# Nanobody variants against a RelE/StbE family toxin

The target was an addiction module toxin of the RelE/StbE family, from Bacillota.

Target sequence: MSYKITYSKAFKKHYKKLSDTEKKQTKKKLKFFIENPTHPSLRTKKIQGTNGIWESSVNMDIRILWFYENNELIFLLDIGHHDILDKY

Starting nanobody, numbered sequentially along the chain: EVQLVESGGGLVQAGGSLRLFCAASGFTFGFLVMAWLRQAPGKRREWVAYIDLLKDIKYADSVRDRFTISRDNAKNTVSLQMNSLKPEDTAIYFCAAATSPIDDQDNVEGQMDHWGQGTQVTVSS

Predicted structure:
């Protein structure tokens, strides 16, 4: 399976605030999103009590919230510290 | 089975503008990076601009402030708006794409996984 990726304004805004190291790590993880968003290295899990929102990890601290837009497209909802779900 | 197809090349007077367009066809994968490269007669192919999924952009020094790259992630398309064209911009322009990040600006060409056939841009004086 392979996916195209889009993202929210919030995702872009918060991505831009990441360190250069964190940005590089995020870009490396996006390769896995394209190929297999449930790849083990992403530690992907479905967020209970939401309408299809998933959480994946960039590293020990940084998380991506996302959902399937359709069978070919993933939408990156937000990126941030591991407590990001407190806002959702 | 992925094919990149360029369009928008042609002949233009110095100081003029062109817009190049590139679309992926066939069974499409998402690309981390889409890029434009060019090859002038008798010269090595050189990168011009590239843009990743997060729309972080790099331009070669020779085209900075004159060219603008953009992409549509949902459609896997990329374009290059070329303004203030100079005769030295004359080249075959190639669309290219990569499935891994660009981590060496001295070898952008070698990091591309897919290539178009190229479109000619000719700038007359």

All structures and effects here were computed, not measured, with each outcome drawn from a comparison of predicted interfaces.

## Step 1: L53Y

Carrying L53Y, the binder was predicted to attach less firmly than the starting design. In CDR2, Leu53 had rested against target Ile5 and Ile34, whereas the tyrosine variant could not be placed reliably. A larger ring with a polar tip probably suited this aliphatic patch poorly.

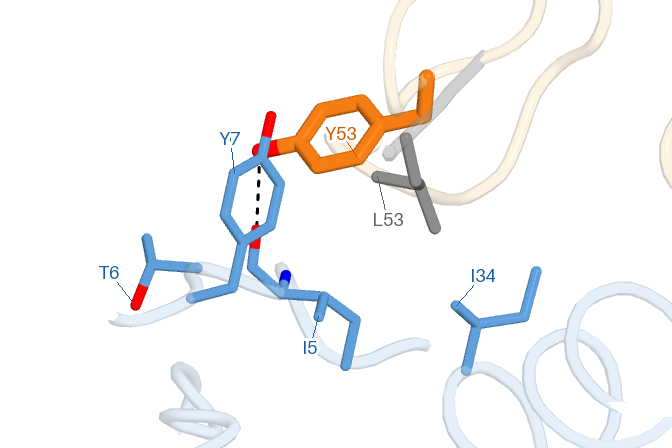
L53Y, with the old side chain in gray, the new one in orange, and target Ile5, Tyr7 and Ile34 in blue. The close-ups each come from a single predicted structure, whose polar contacts are dashed; the description keeps to bonds found in a majority of the models.

## Step 2: D56W

For D56W, predicted binding was lower. Asp56 in CDR2 had formed a hydrogen bond to target Tyr15 and a salt bridge with target Lys27. Tryptophan, whose placement was uncertain, had no charge to offer that lysine.

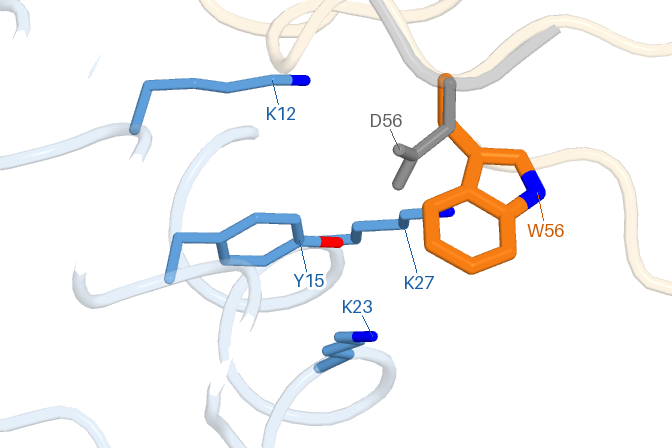
D56W laid onto the earlier design's pose, with target Tyr15 and Lys27.

## Step 3: S100A

On this prediction, S100A weakened binding. Ser100 in CDR3 had hydrogen-bonded to target Lys31, so losing the hydroxyl was a plausible cause, although the variant gave no dependable structure. The starting design remained the running best.

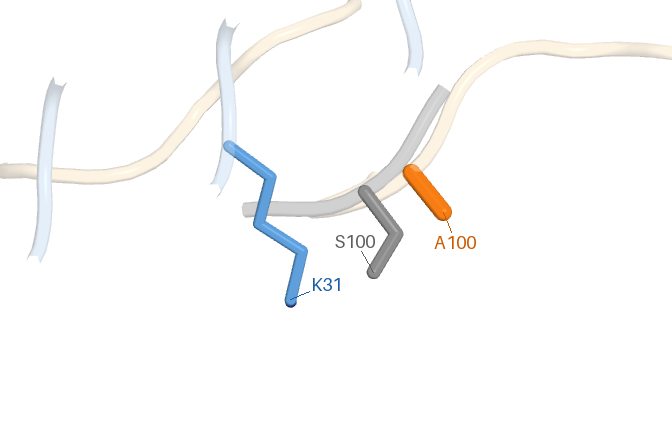
S100A beside target Lys31.

## Step 4: F29G

With F29G, the binder was expected to hold the target more firmly, and this became the running best. Phe29 in CDR1 had leaned on target Ser2; glycine only grazed target Ser2, Tyr3 and Lys4. Elsewhere, binder Leu53 gained contact with target Leu30. Removing the ring may have let the loops settle better against the target.

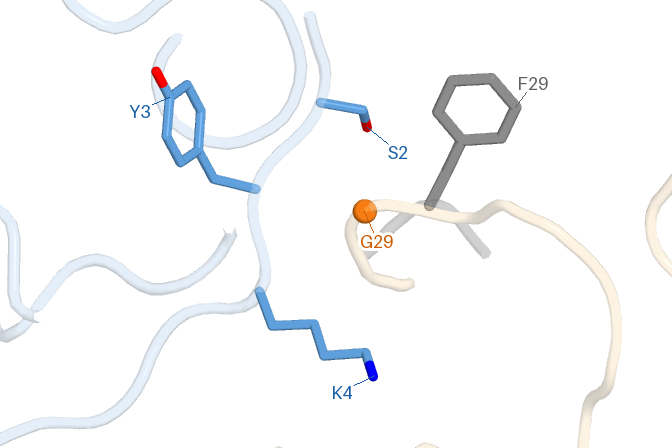
F29G with target Ser2, Tyr3 and Lys4.

## Step 5: G30L

For G30L, computed binding was much lower than for the running best. Gly30 in CDR1 had shared a backbone-to-backbone hydrogen bond with target Tyr3. No trustworthy arrangement emerged with leucine, whose hydrophobic side chain may have disturbed that pairing without supplying a polar replacement.

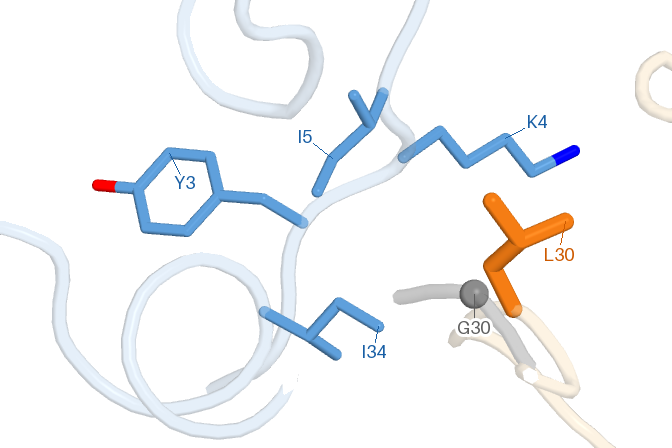
G30L with target Tyr3, Lys4, Ile5 and Ile34.

## Step 6: L53M

As modelled, L53M made binding weaker. Binder Leu53 had by now been nestled against target Ile5, Leu30 and Ile34, while the methionine's contacts were unresolved. Since tyrosine had also fallen short, the patch seemed to prefer leucine's compact, branched shape.

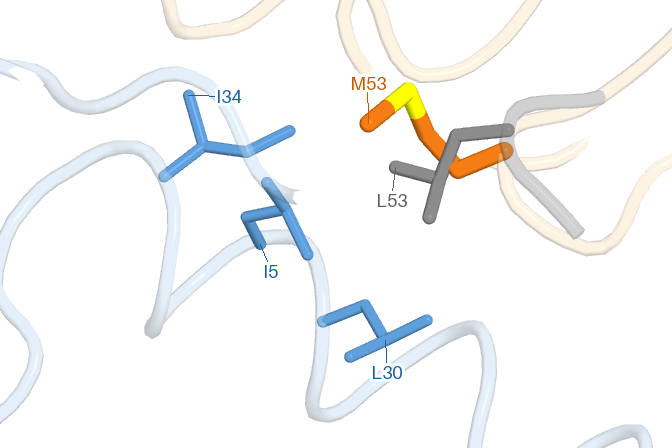
L53M overlaid on the earlier design's pose, with target Ile5, Leu30 and Ile34.

## Step 7: S100M

Carrying S100M, the binder was predicted to attach far less firmly, and its position on the target was uncertain. Like alanine, methionine could not reproduce the hydrogen bond from binder Ser100 to target Lys31. It may also have pushed nonpolar bulk toward that charged residue.

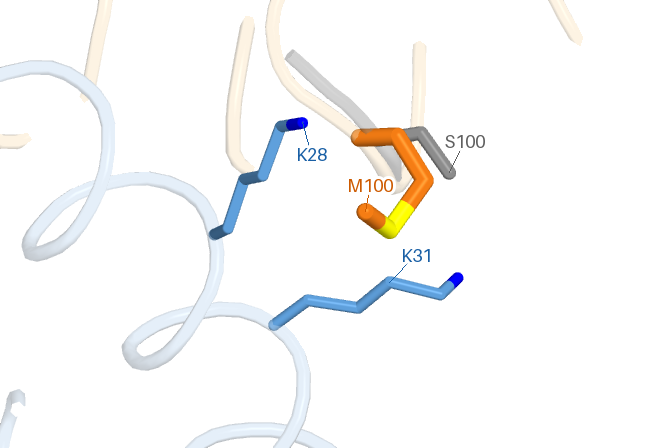
S100M laid onto the earlier design's pose, with target Lys28 and Lys31.

## Step 8: G29E

For G29E, modelled binding fell sharply. Binder Gly29 had only brushed target Ser2, Tyr3 and Lys4, and the glutamate variant could not be positioned with confidence, so contacts did not explain the drop. Added bulk, added charge or reduced backbone freedom could have contributed.

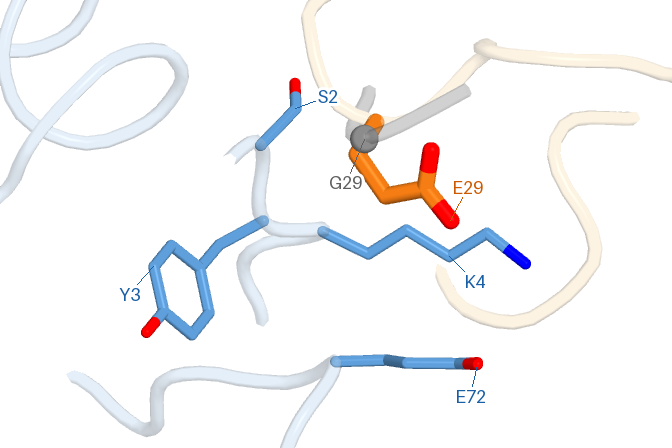
G29E overlaid on the earlier design's pose, with target Ser2, Tyr3, Lys4 and Glu72.

## Step 9: L54M

On this prediction, L54M strengthened binding, and it joined F29G in the running best. Leu54 in CDR2 had lain against target Tyr7, Tyr15 and Leu30. Methionine kept those contacts and also reached target Phe11, suggesting that its flexible, sulfur-containing chain fitted the aromatic cluster better. The gain came although this model lacked the backbone hydrogen bond from position 54 to target Lys12, as well as binder Asn73's bond to the backbone of target Ile5.

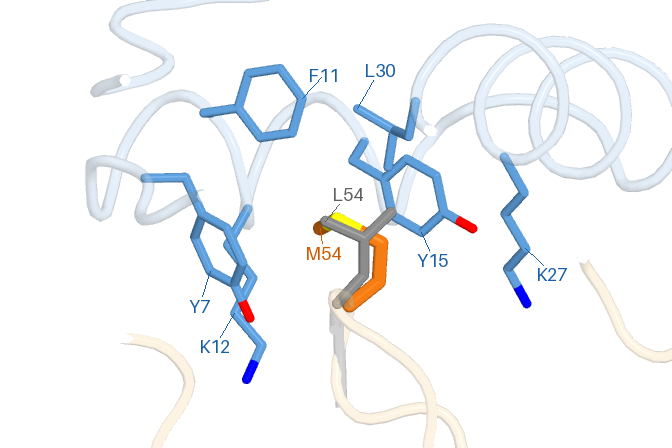
L54M among target Tyr7, Phe11, Lys12, Tyr15 and Leu30.

## Step 10: D56W

With D56W added to F29G/L54M, the binder was expected to attach much less firmly. Binder Asp56 had still held its hydrogen bond to target Tyr15 and its salt bridge with target Lys27, and tryptophan again yielded no reliable complex. Seeing a loss in both backgrounds suggested that the small acidic side chain mattered.

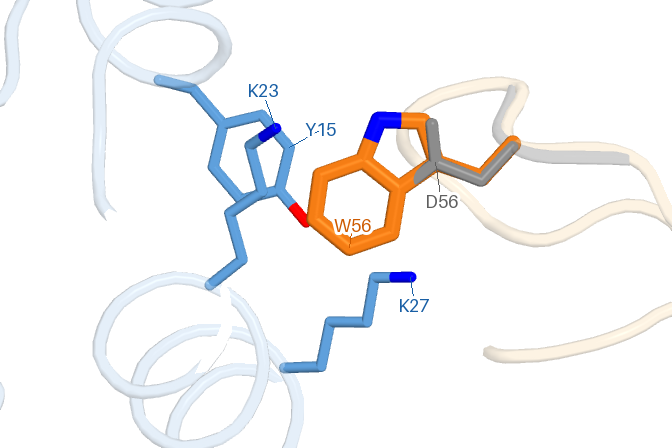
D56W laid onto the earlier design's pose, with target Tyr15, Lys23 and Lys27.

## Step 11: M54N

For M54N, predicted binding was far lower. Binder Met54 had sat among target Tyr7, Phe11, Tyr15 and Leu30. Asparagine's contacts could not be established, but it was probably too short and too polar for this hydrophobic surface.

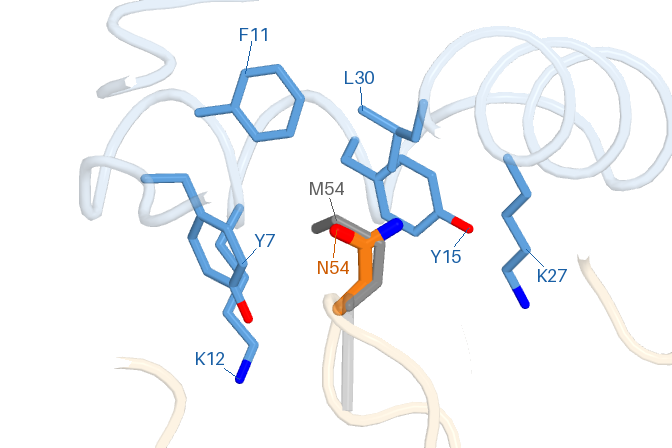
M54N overlaid on the earlier design's pose, with target Tyr7, Phe11, Tyr15 and Leu30.

## Step 12: G30N

As computed, G30N made binding much stronger, and the running best became F29G/G30N/L54M. In place of glycine's backbone bond with target Tyr3, binder Asn30 lay against target Lys4 and hydrogen-bonded to the backbone of target Ile5. An amide can pair with exposed backbone groups on a strand, which may explain why it fared so differently from the similarly sized leucine. Meanwhile, binder Ser100 lost its hydrogen bond to target Lys31.

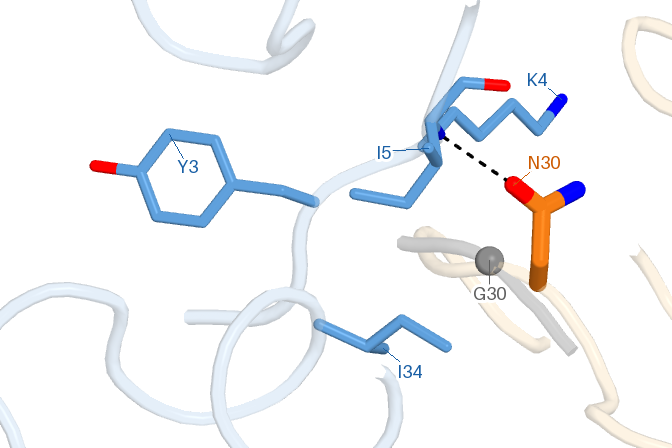
G30N with target Tyr3, Lys4, Ile5 and Ile34.

## Step 13: D52N

Carrying D52N, the binder was predicted to hold on far less firmly. Asp52 in CDR2 had pressed against target Lys27 and formed a salt bridge with it; the variant had no well-defined placement. Because asparagine kept nearly the same shape, the missing negative charge was the likeliest cause.

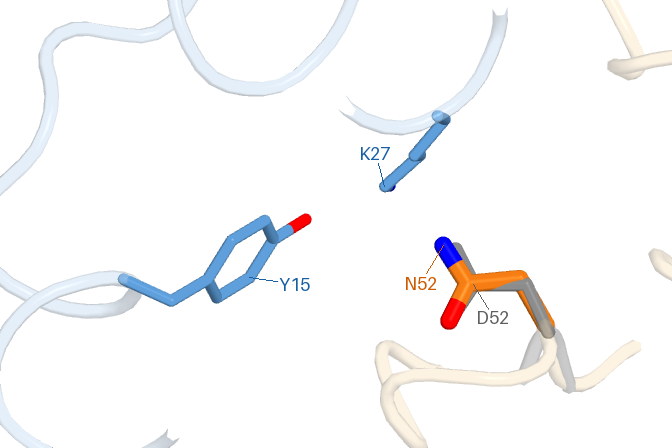
D52N laid onto the earlier design's pose, with target Tyr15 and Lys27.

## Step 14: N30P

For N30P, computed binding was much lower, and the modelled complex was unreliable. Binder Asn30 had engaged target Lys4 and the backbone of target Ile5. Proline offered no hydrogen-bond donor, and its rigid ring may also have distorted CDR1.

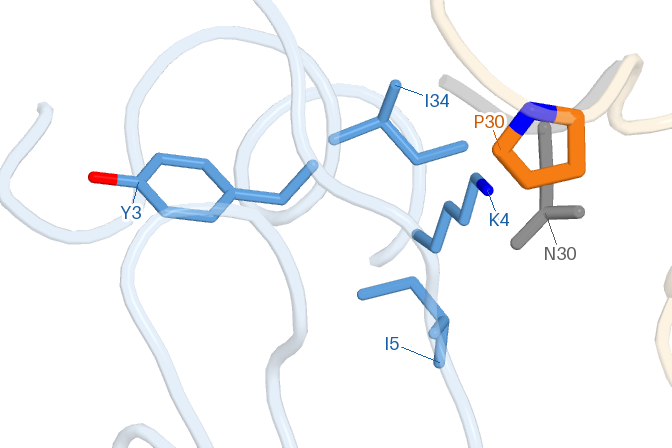
N30P with target Tyr3, Lys4, Ile5 and Ile34.

## Step 15: S100N

On this prediction, S100N left binding about the same, so the running best kept serine. Binder Ser100 had by then been making only glancing contact with target Lys31. Asparagine settled against that lysine, but binder Thr99 lost its backbone hydrogen bond to it, and the effects may have cancelled.

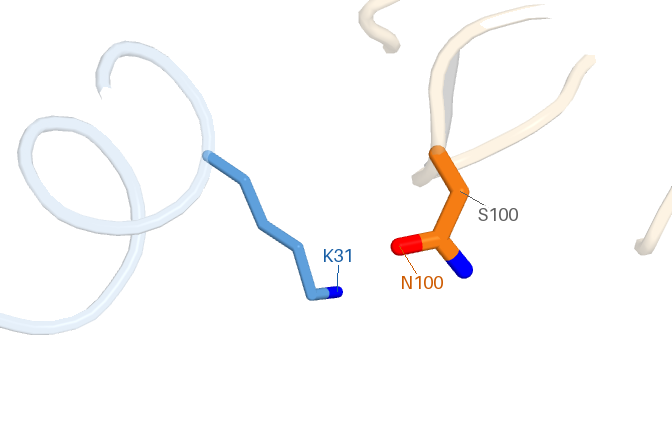
S100N beside target Lys31.

## Step 16: G29I

With G29I, the binder was expected to attach far less firmly. Binder Gly29 had just skimmed target Ser2, Tyr3, Lys4 and Ile34, and isoleucine gave no credible arrangement to compare. With phenylalanine and glutamate also ranking below glycine, this position appeared to need minimal size or backbone flexibility.

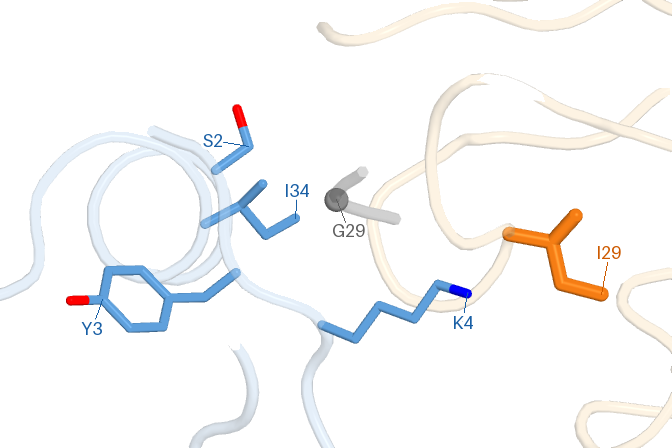
G29I overlaid on the earlier design's pose, with target Ser2, Tyr3, Lys4 and Ile34.

## Overall best design

F29G/G30N/L54M ranked highest in the series. Its predicted binding was far stronger than that of the starting design, and its interface was modelled with confidence.

Final sequence: EVQLVESGGGLVQAGGSLRLFCAASGFTGNFLVMAWLRQAPGKRREWVAYIDLMKDIKYADSVRDRFTISRDNAKNTVSLQMNSLKPEDTAIYFCAAATSPIDDQDNVEGQMDHWGQGTQVTVSS

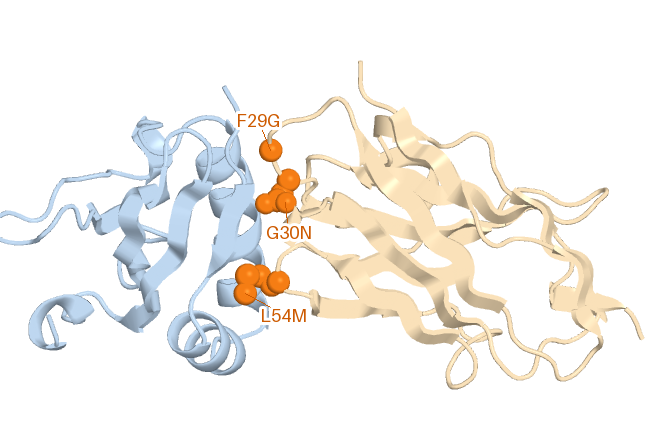
The whole final complex, with the target in pale blue, the binder in pale orange and the side chains changed by F29G/G30N/L54M as orange spheres.

## What this target wants from a binder

In CDR2, the predictions favored hydrophobic side chains flanked by acids. Binder Leu53 met target Ile5, and Met54 fitted against target Tyr7, Phe11, Tyr15 and Leu30. Binder Asp52 and Asp56 both paired with target Lys27, with Asp56 also bonding to target Tyr15.

In CDR1, they favored glycine at 29 and, at 30, an asparagine able to hydrogen-bond to the target strand at Ile5. In CDR3, a small polar residue, serine or asparagine, suited position 100 near target Lys31. Binder Leu32, Ala74, Thr99 and Pro101 also contacted the target but were never varied.

On the binder, the predictions argued against removing the charge at 52 or 56, replacing Leu53 with tyrosine or methionine, and putting a short polar residue at 54. They also disfavored sizeable side chains at 29, leucine or proline at 30, and nonpolar residues at 100.